# Side-chain changes in a minibinder against phage regulatory protein CII

The starting design is a 91-residue minibinder that lays two helices against a helical surface of phage regulatory protein CII (CP76) from Nitrosospira. All structures and binding outcomes here come from computation, not measurement.

Target sequence: MSINDVIYRIAHGYPGGIKALAARMDKSPAVLQNKVNPNCDTHHTYAEEAAQIADLADSDDLAKEYCARRNMACFHITEHQGASDMELLDLFINMEVEKADWLKTIQQSLSDGRIDPGEAARIKKESRDHIAIIAELTSRIDGMVQERRKVAREK

Starting design: NDKDKDKDAKKKLDKMMDEIIRLLYAVLDLKLRIAMILANGDDFDDDDRKEISDIFKNYMKNLDELKKKHKEFKKLAKKAKDDDKKDDKSV

Folding the sequences together gives this model.
Amino acid sequence: MSINDVIYRIAHGYPGGIKALAARMDKSPAVLQNKVNPNCDTHHTYAEEAAQIADLADSDDLAKEYCARRNMACFHITEHQGASDMELLDLFINMEVEKADWLKTIQQSLSDGRIDPGEAARIKKESRDHIAIIAELTSRIDGMVQERRKVAREK
Amino acid sequence: NDKDKDKDAKKKLDKMMDEIIRLLYAVLDLKLRIAMILANGDDFDDDDRKEISDIFKNYMKNLDELKKKHKEFKKLAKKAKDDDKKDDKSV
């Protein structure tokens, strides 16, 4: 998928469509529609406009596409936000239990024979997404563990 | 005494939490190892497939243990919380 295709999808997927997004960006709907249209030769999305679209849509897809083009993964850097150790642990475990099906599907696909180039590209993309999720979860768990160590040392 | 029982219950819950954290790290590490092979692989030869299969077996073993410990921990933590509420209401 191209960068321009990702921008088009994000903009048109915005709640309320192009009209609502254009209002948030202080642009006319017609101008914005032309800017995000990959087939339009006379209008283009500036880099800051693409960033604004991604921010307003709360979408990581553009950042992920840039990373995928460079064979990289990206993840959120998040801080501990005062949730209890138990609440964070429940969240992490439940997320992992729900996501286990991805690995089962991959194991089954590898057992069924050779993987064609389209399936291989999809698996590689999904793998980069999961690497990013694991890095984010590990960082959040590390923060929780360090807070537990600080409390234990002050005893 | 009640203070000794509360202290022992807190110790048990802390030990279980540490075990759950260790299992969660192990599960995530095993998943990361598979994801790295998949992200860097081209044709997934027999050696890759065997390596992924072996890691996946370990992943499922650790995930199953994590689920059991998590469920056990939640039961004990809920019971301790309910006992505290009953003590507050008995006044």
């Amino acid at each position: 998928m191209s960068i321009n295709d990702v921008i088009y999808r994000i903009a048109h997927g915005y709640p309320g469509g192009i009209k609502a997004l254009a209002a948030r960006m202080d642009k006319s709907p017609a101008v914005l529609q032309n800017k995000v249209n990959p087939n339009c030769d006379t209008h283009h999305t500036y880099a800051e406009e693409a960033a604004q679209i991604a921010d307003l849509a709360d979408s990581d897809d553009l950042a992920k596409e840039y990373c995928a083009r460079r064979n990289m993964a990206c993840f959120h850097i998040t801080e501990h936000q005062g949730a209890s150790d138990m609440e964070l642990l429940d969240l992490f475990i439940n997320m992992e239990v729900e996501k286990a099906d991805w690995l089962k599907t991959i194991q089954q696909s590898l057992s069924d024979g050779r993987i064609d180039p389209g399936e291989a590209a999809r698996i590689k993309k999904e793998s980069r997404d999961h690497i990013a999720i694991i890095a984010e979860l590990t960082s959040r768990i590390d923060g929780m563990v360090q807070e537990r160590r600080k409390v234990a040392r002050e005893k | 005494n009640d203070k000794d029982k509360d202290k022992d219950a807190k110790k048990k819950l802390d030990k279980m939490m540490d075990e759950i954290i260790r299992l969660l790290y192990a599960v995530l590490d095993l998943k990361l190892r598979i994801a790295m092979i998949l992200a860097n692989g081209d044709d997934f030869d027999d050696d890759d497939r065997k390596e992924i299969s072996d890691i996946f077996k370990n992943y499922m073993k650790n995930l199953d243990e994590l689920k059991k410990k998590h469920k056990e921990f939640k039961k004990l933590a809920k019971k301790a919380k309910d006992d505290d509420k009953k003590d507050d209401k008995s006044v």

Binder helix 1 sets Leu24, Leu28, Leu32, Ala35 and Leu38 along a hydrophobic strip that includes target Ile141, Leu137, Ile134, Ile131 and Ile123. Its Asp18 and Lys31 form salt bridges with target Arg148 and Glu96. Helix 2 follows the target from Leu110 to Met86, with binder Tyr59 and His70 hydrogen-bonded to target Glu96 and Asp90. Each trial changes the parent, meaning the best binder design so far.

## Trial 1: Asp14Gln/Tyr25Phe/His70Ile

Against the parent, Asp14Gln/Tyr25Phe/His70Ile is predicted to bind far worse. In the parent, Asp14 grazes target Arg148, while Tyr25 and His70 hydrogen-bond to target Asp142 and Asp90. Phenylalanine and isoleucine side chains cannot make those bonds, which may contribute. The variant has no reliable modelled placement, however, and the three effects cannot be separated.

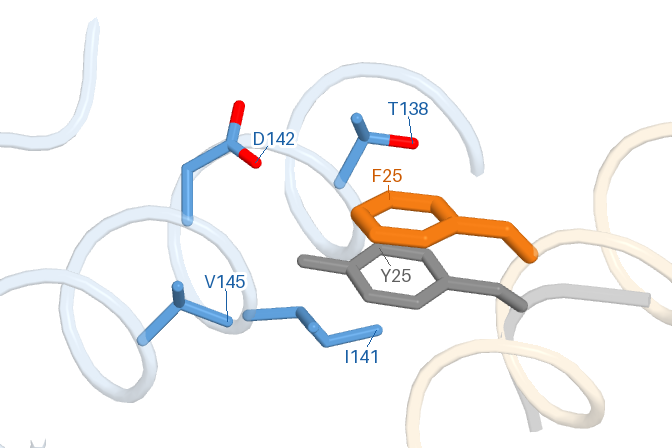
Tyr25Phe beside target Ile141, Asp142 and Val145, with the old side chain gray, the new one orange and target residues blue. These views use one predicted model apiece and draw its polar contacts as dashes; the text goes by what most predictions agree on, which may be fewer bonds.

## Trial 2: Asp14Tyr

For Asp14Tyr, predicted affinity declines sharply, and the binder's position becomes uncertain. A bulky, neutral ring may suit the surroundings of target Arg148 less well than a small acid, but the light original contact does not explain so large a loss.

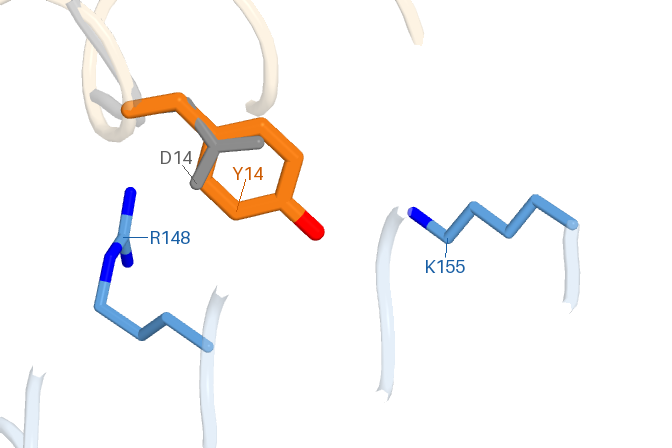
Asp14Tyr laid onto the parent's pose, near target Arg148 and Lys155.

## Trial 3: Leu32Ile

Leu32Ile amounts to a loss for predicted binding. Both isomers rest against target Ile131 and Ile134, so these contacts offer no explanation. Isoleucine branches closer to the backbone and may fit the helix less comfortably. Elsewhere, binder Lys10 comes near target Lys155, a possible repulsion. The starting design remains the parent.

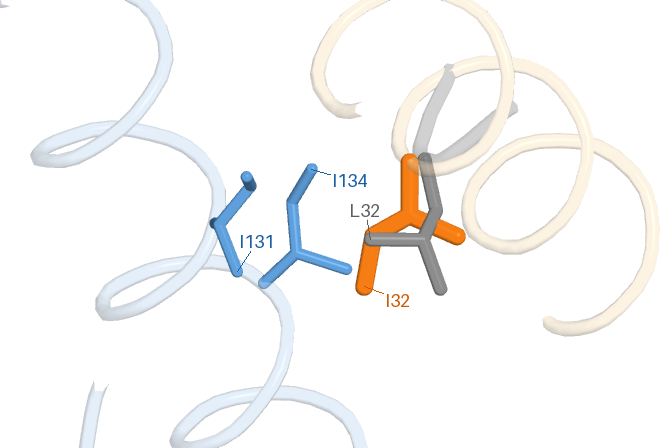
Leu32Ile with target Ile131 and Ile134.

## Trial 4: Ile21Ala/Lys31His/His70Asn

Compared with the parent, Ile21Ala/Lys31His/His70Asn is predicted to bind better. In helix 1, His31 replaces the lysine's salt bridge with hydrogen bonds to target Glu96 and His130. It stays against target Leu103 and Ile134 and exchanges Trp102 for Lys99. Ala21 gives up packing against target Leu89, Met144 and Val145, leaving only glancing contacts. In helix 2, Asn70 preserves the hydrogen bond to target Asp90, which binder Lys74 now also touches.

A ring that links two polar target residues while lying among hydrophobic ones is a plausible source of the gain, but no variant isolates it. All three changes are carried forward.

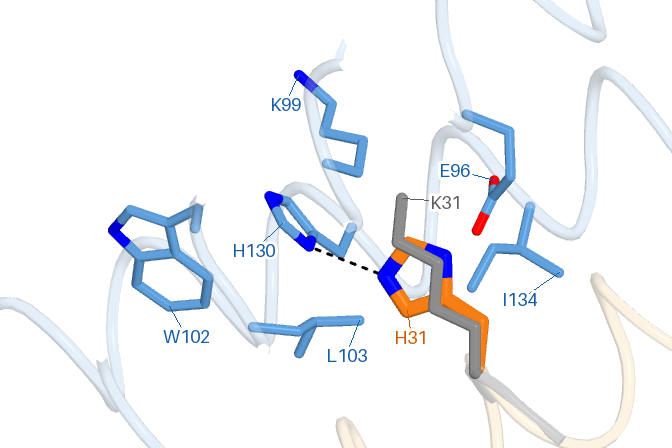
Lys31His among target Glu96, Lys99, Trp102, Leu103, His130 and Ile134.

## Trial 5: Asp18Lys/Leu38Phe/Phe56Gln

For Asp18Lys/Leu38Phe/Phe56Gln, computed affinity declines. Reversing the charge at position 18 removes its salt bridge to target Arg148. Phe38 keeps the leucine's partners and adds target Leu110. Gln56 hydrogen-bonds to target Gln107 but loses the ring's contacts with Leu103 and Lys104. The new interactions apparently fail to repay the losses, though no single change can be blamed.

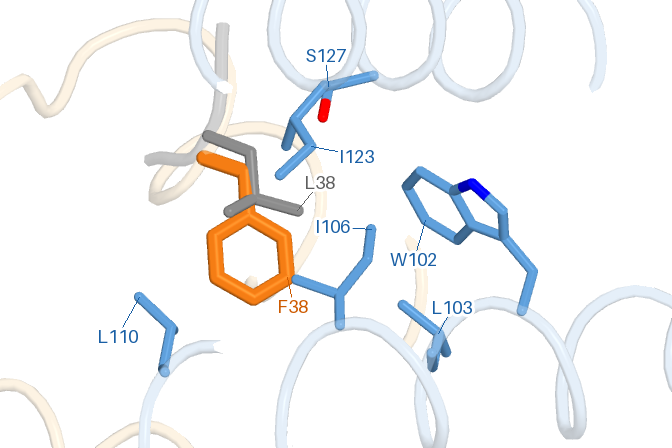
Leu38Phe with target Trp102, Ile106, Leu110 and Ile123.

## Trial 6: Leu28Tyr

Leu28Tyr is a large loss for predicted binding. Leu28 sits midway along the helix 1 interface, against target Ile134 and Leu137, and the variant cannot be placed with confidence. This hydrophobic site probably lacks room for a longer, rigid side chain with a polar tip.

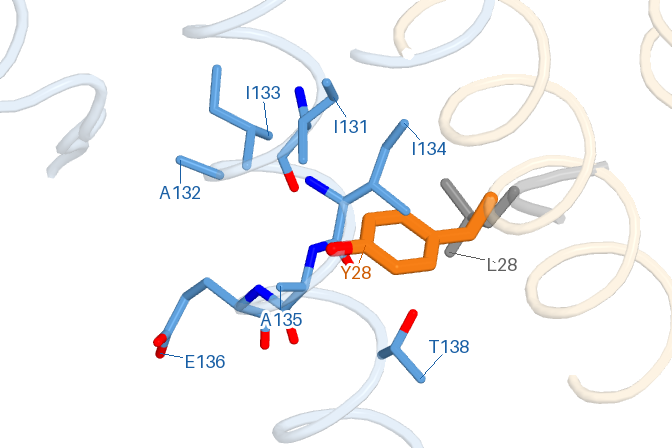
Leu28Tyr laid onto the parent's pose, near target Ile131, Ile134, Ala135 and Thr138.

## Trial 7: Ala35Ser

Set against the parent, Ala35Ser is about equivalent in predicted binding. Serine keeps the alanine's contact with target Ile131, suggesting that a small hydroxyl fits here without adding anything. Farther along, binder Tyr25 loses its packing against target Asp142. The change is not kept.

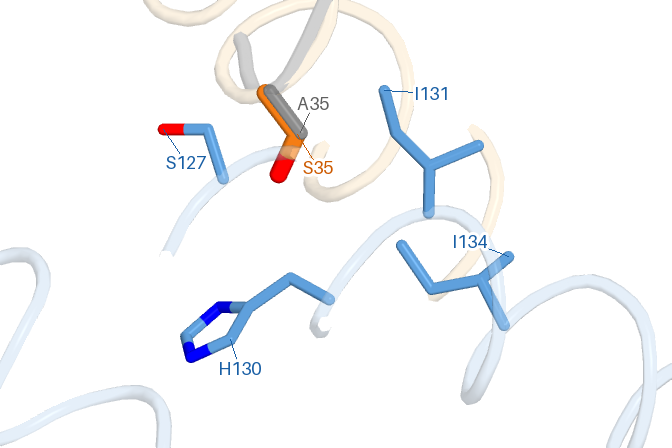
Ala35Ser with target Ser127, His130, Ile131 and Ile134.

## Trial 8: Ala39Leu/Asp42Glu/Phe56Leu

For Ala39Leu/Asp42Glu/Phe56Leu, modelled affinity holds steady. Where alanine only brushes the surface, Leu39 lies against target Lys124, Arg128 and Ile131, and its backbone hydrogen-bonds to that lysine. In the binder's loop, Glu42 loses the aspartate's salt bridge to the same residue. Leu56 retains target Leu103 and Gln107 but releases Lys104. Gains and losses may cancel, and the parent stays.

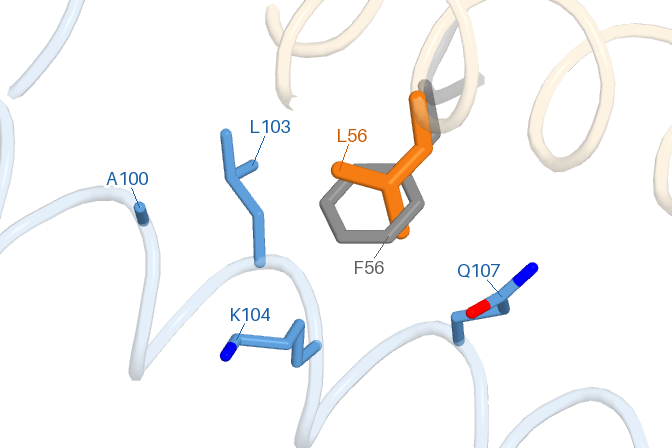
Phe56Leu with target Ala100, Leu103, Lys104 and Gln107.

## Trial 9: Leu38Ala

Leu38Ala comes out as a loss for predicted binding. Near the end of helix 1, leucine nestles against target Ile106 and Ile123, whereas alanine only skims Ile123, Lys124 and Ser127. Poorer coverage of this hydrophobic patch is the likely cause, although distant binder Asp14 also loses its bonds to target Arg148.

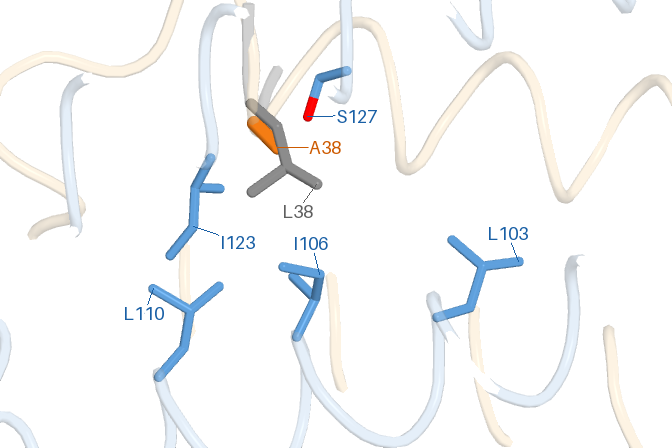
Leu38Ala with target Ile106, Leu110, Ile123 and Ser127.

## Trial 10: Lys11Ala

Lys11Ala is predicted to bind about as well as the parent. Neither side chain makes a lasting target contact from this early part of helix 1, which fits the neutral result. The change is not kept.

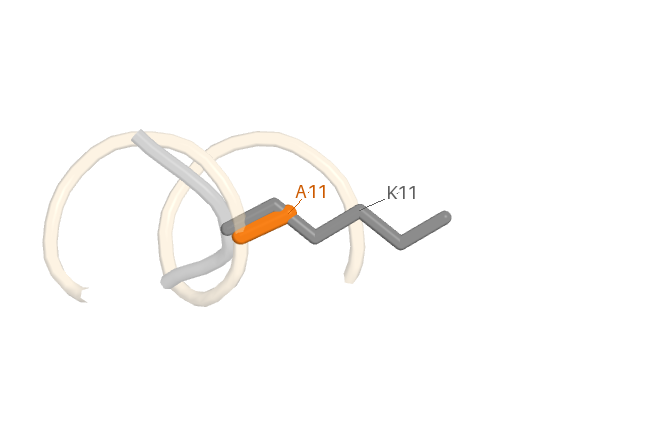
Lys11Ala, with no target residue close enough to be drawn.

## Trial 11: Asp18Leu

For Asp18Leu, expected affinity is essentially unchanged. The salt bridge to target Arg148 gives way to a hydrophobic contact with target Val145. Either the bridge contributes little or the new packing compensates for it. The parent retains Asp18.

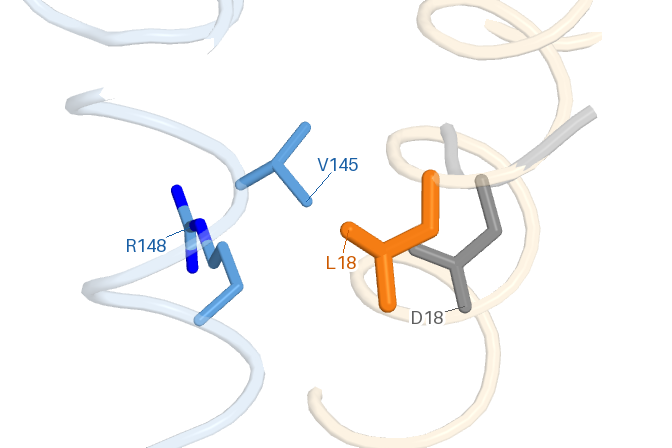
Asp18Leu with target Val145 and Arg148.

## Trial 12: Leu24Gln/Asp42Glu/Phe56His

Leu24Gln/Asp42Glu/Phe56His is a heavy loss for predicted binding, and no dependable complex emerges. In the parent, Leu24 lies against target Phe92 and Ile141, Asp42 pairs with target Lys124, and Phe56 covers target Leu103, Lys104 and Gln107. Putting polar groups at two packing positions is a likely cost. Asp42Glu, tolerated in the trial 8 combination, seems less suspect, but none of these changes is tested alone.

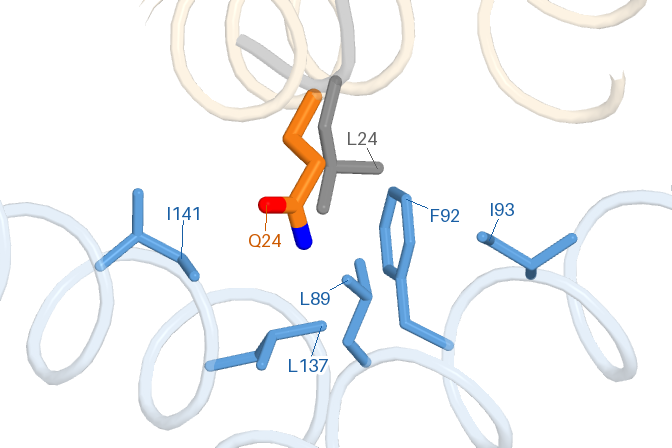
Leu24Gln among target Leu89, Phe92, Ile93, Leu137 and Ile141.

## Trial 13: Tyr25Met/His31Asn/Phe56Tyr

Relative to the parent, Tyr25Met/His31Asn/Phe56Tyr is predicted to bind far worse. Met25 still touches target Ile141 and Asp142 but loses the hydrogen bonds to the latter. Asn31 keeps the hydrogen bonds to target Glu96 and His130 while losing packing against Glu96 and Lys99. Tyr56 no longer contacts target Gln107, and binder Met17, Leu28 and Ile52 also shed hydrophobic contacts. The cause cannot be pinned to one change, but the hydrogen bonds at position 31 appear insufficient to offset the losses.

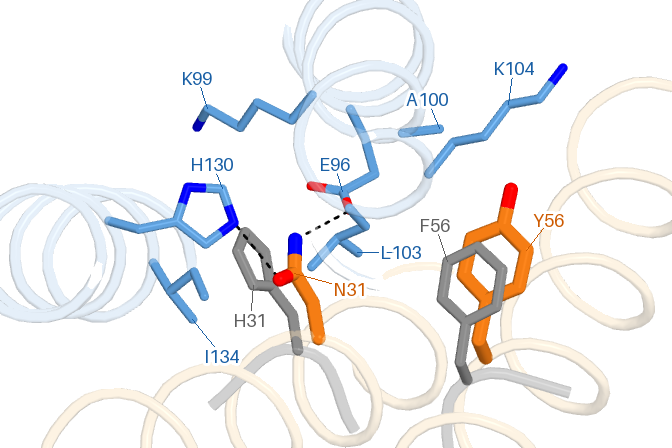
His31Asn and Phe56Tyr with target Glu96, Lys99, Leu103, Lys104 and His130.

## Trial 14: Ala35Asn

For Ala35Asn, predicted affinity falls steeply, and the binder has no well-defined placement. Alanine sits directly against target Ile131. Since serine is tolerated, the problem is probably the amide's greater bulk, perhaps together with the cost of burying it without a bonding partner.

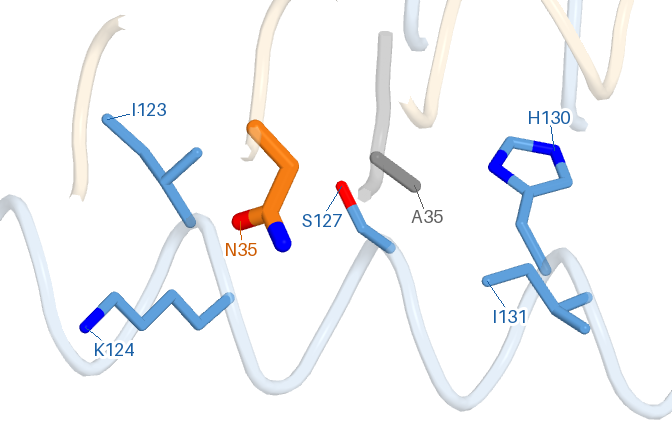
Ala35Asn with target Ser127, His130 and Ile131.

## Trial 15: Tyr25Lys

Tyr25Lys is a gain for predicted binding. Tyrosine lies against target Ile141 and hydrogen-bonds to Asp142. Lysine keeps the first contact and turns the second into a salt bridge. A hydrocarbon stem with a positive tip seems well matched to a hydrophobic residue beside an acid. Elsewhere, binder Leu24 gains contact with target Ile93, binder Tyr59 loses a hydrogen bond to the backbone of target Glu96, and binder Leu63 leaves target Val97. The variant becomes the parent.

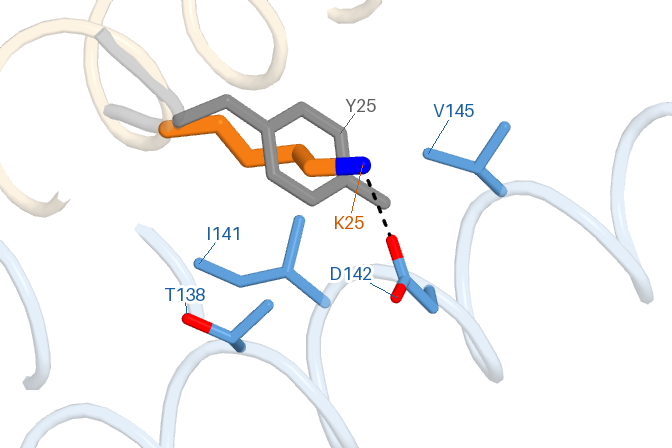
Tyr25Lys with target Thr138, Ile141, Asp142 and Val145.

## Trial 16: Ile34Tyr

Against the new parent, Ile34Tyr is about equivalent in computed binding. Isoleucine contacts target Leu103, while tyrosine also reaches target Trp102 and Ile106 and hydrogen-bonds to the Leu103 backbone. The contacts do not explain why this wider footprint brings no benefit. The change is not kept.

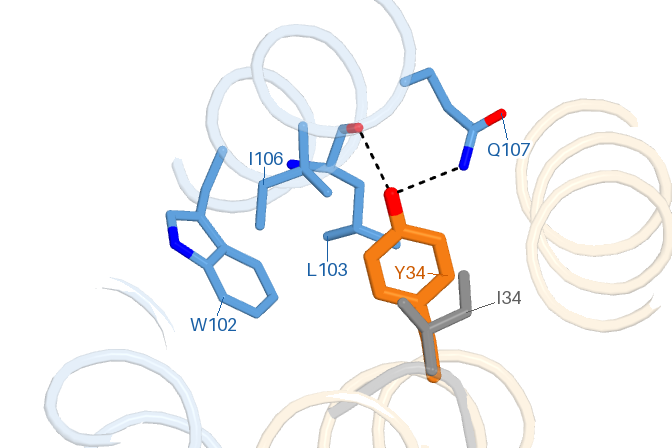
Ile34Tyr with target Trp102, Leu103, Ile106 and Gln107.

## The resulting design: Ile21Ala/Tyr25Lys/Lys31His/His70Asn

The best design combines the changes from trials 4 and 15. It is predicted to bind better than the starting design, and its interface is modelled with confidence.

Final sequence: NDKDKDKDAKKKLDKMMDEIARLLKAVLDLHLRIAMILANGDDFDDDDRKEISDIFKNYMKNLDELKKKNKEFKKLAKKAKDDDKKDDKSV

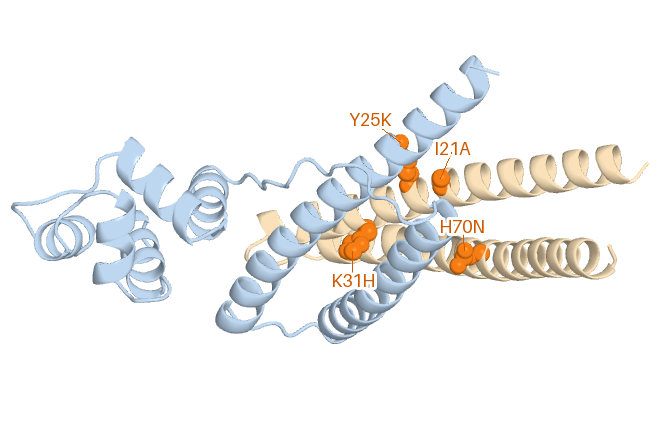
The whole final complex, with the target pale blue, the binder pale orange and the side chains that differ from the start as orange spheres.

## What this target wants from a binder

The predictions favor a closely fitted hydrophobic face on binder helix 1. Leucine suits positions 28, 32 and 38, which cover target Leu137, Ile134, Ile131, Ile123 and Ile106, and probably position 24, against target Phe92 and Ile141. Position 35 calls for a small residue such as alanine or serine. On helix 2, Phe56 and Tyr59 cover target Leu103, and leucine appears acceptable at position 56.

Around this face, the predictions favor matched polar partners, most clearly binder Lys25 opposite target Asp142. Binder His31, between target Glu96 and His130, and Asn70, beside target Asp90, are supported only as a set with Ala21. Binder Asp14 near target Arg148 seems worth keeping, while positions 11, 18 and 34 each tolerate the single change tested there.

The predictions disfavor tyrosine at binder positions 14 and 28, isoleucine at 32, asparagine at 35 and alanine at 38. Polar replacements at 24 and 56, and loss of a bonding partner for target Asp142, also look risky, though that evidence comes only from combined changes. Added contacts alone do not ensure higher predicted affinity.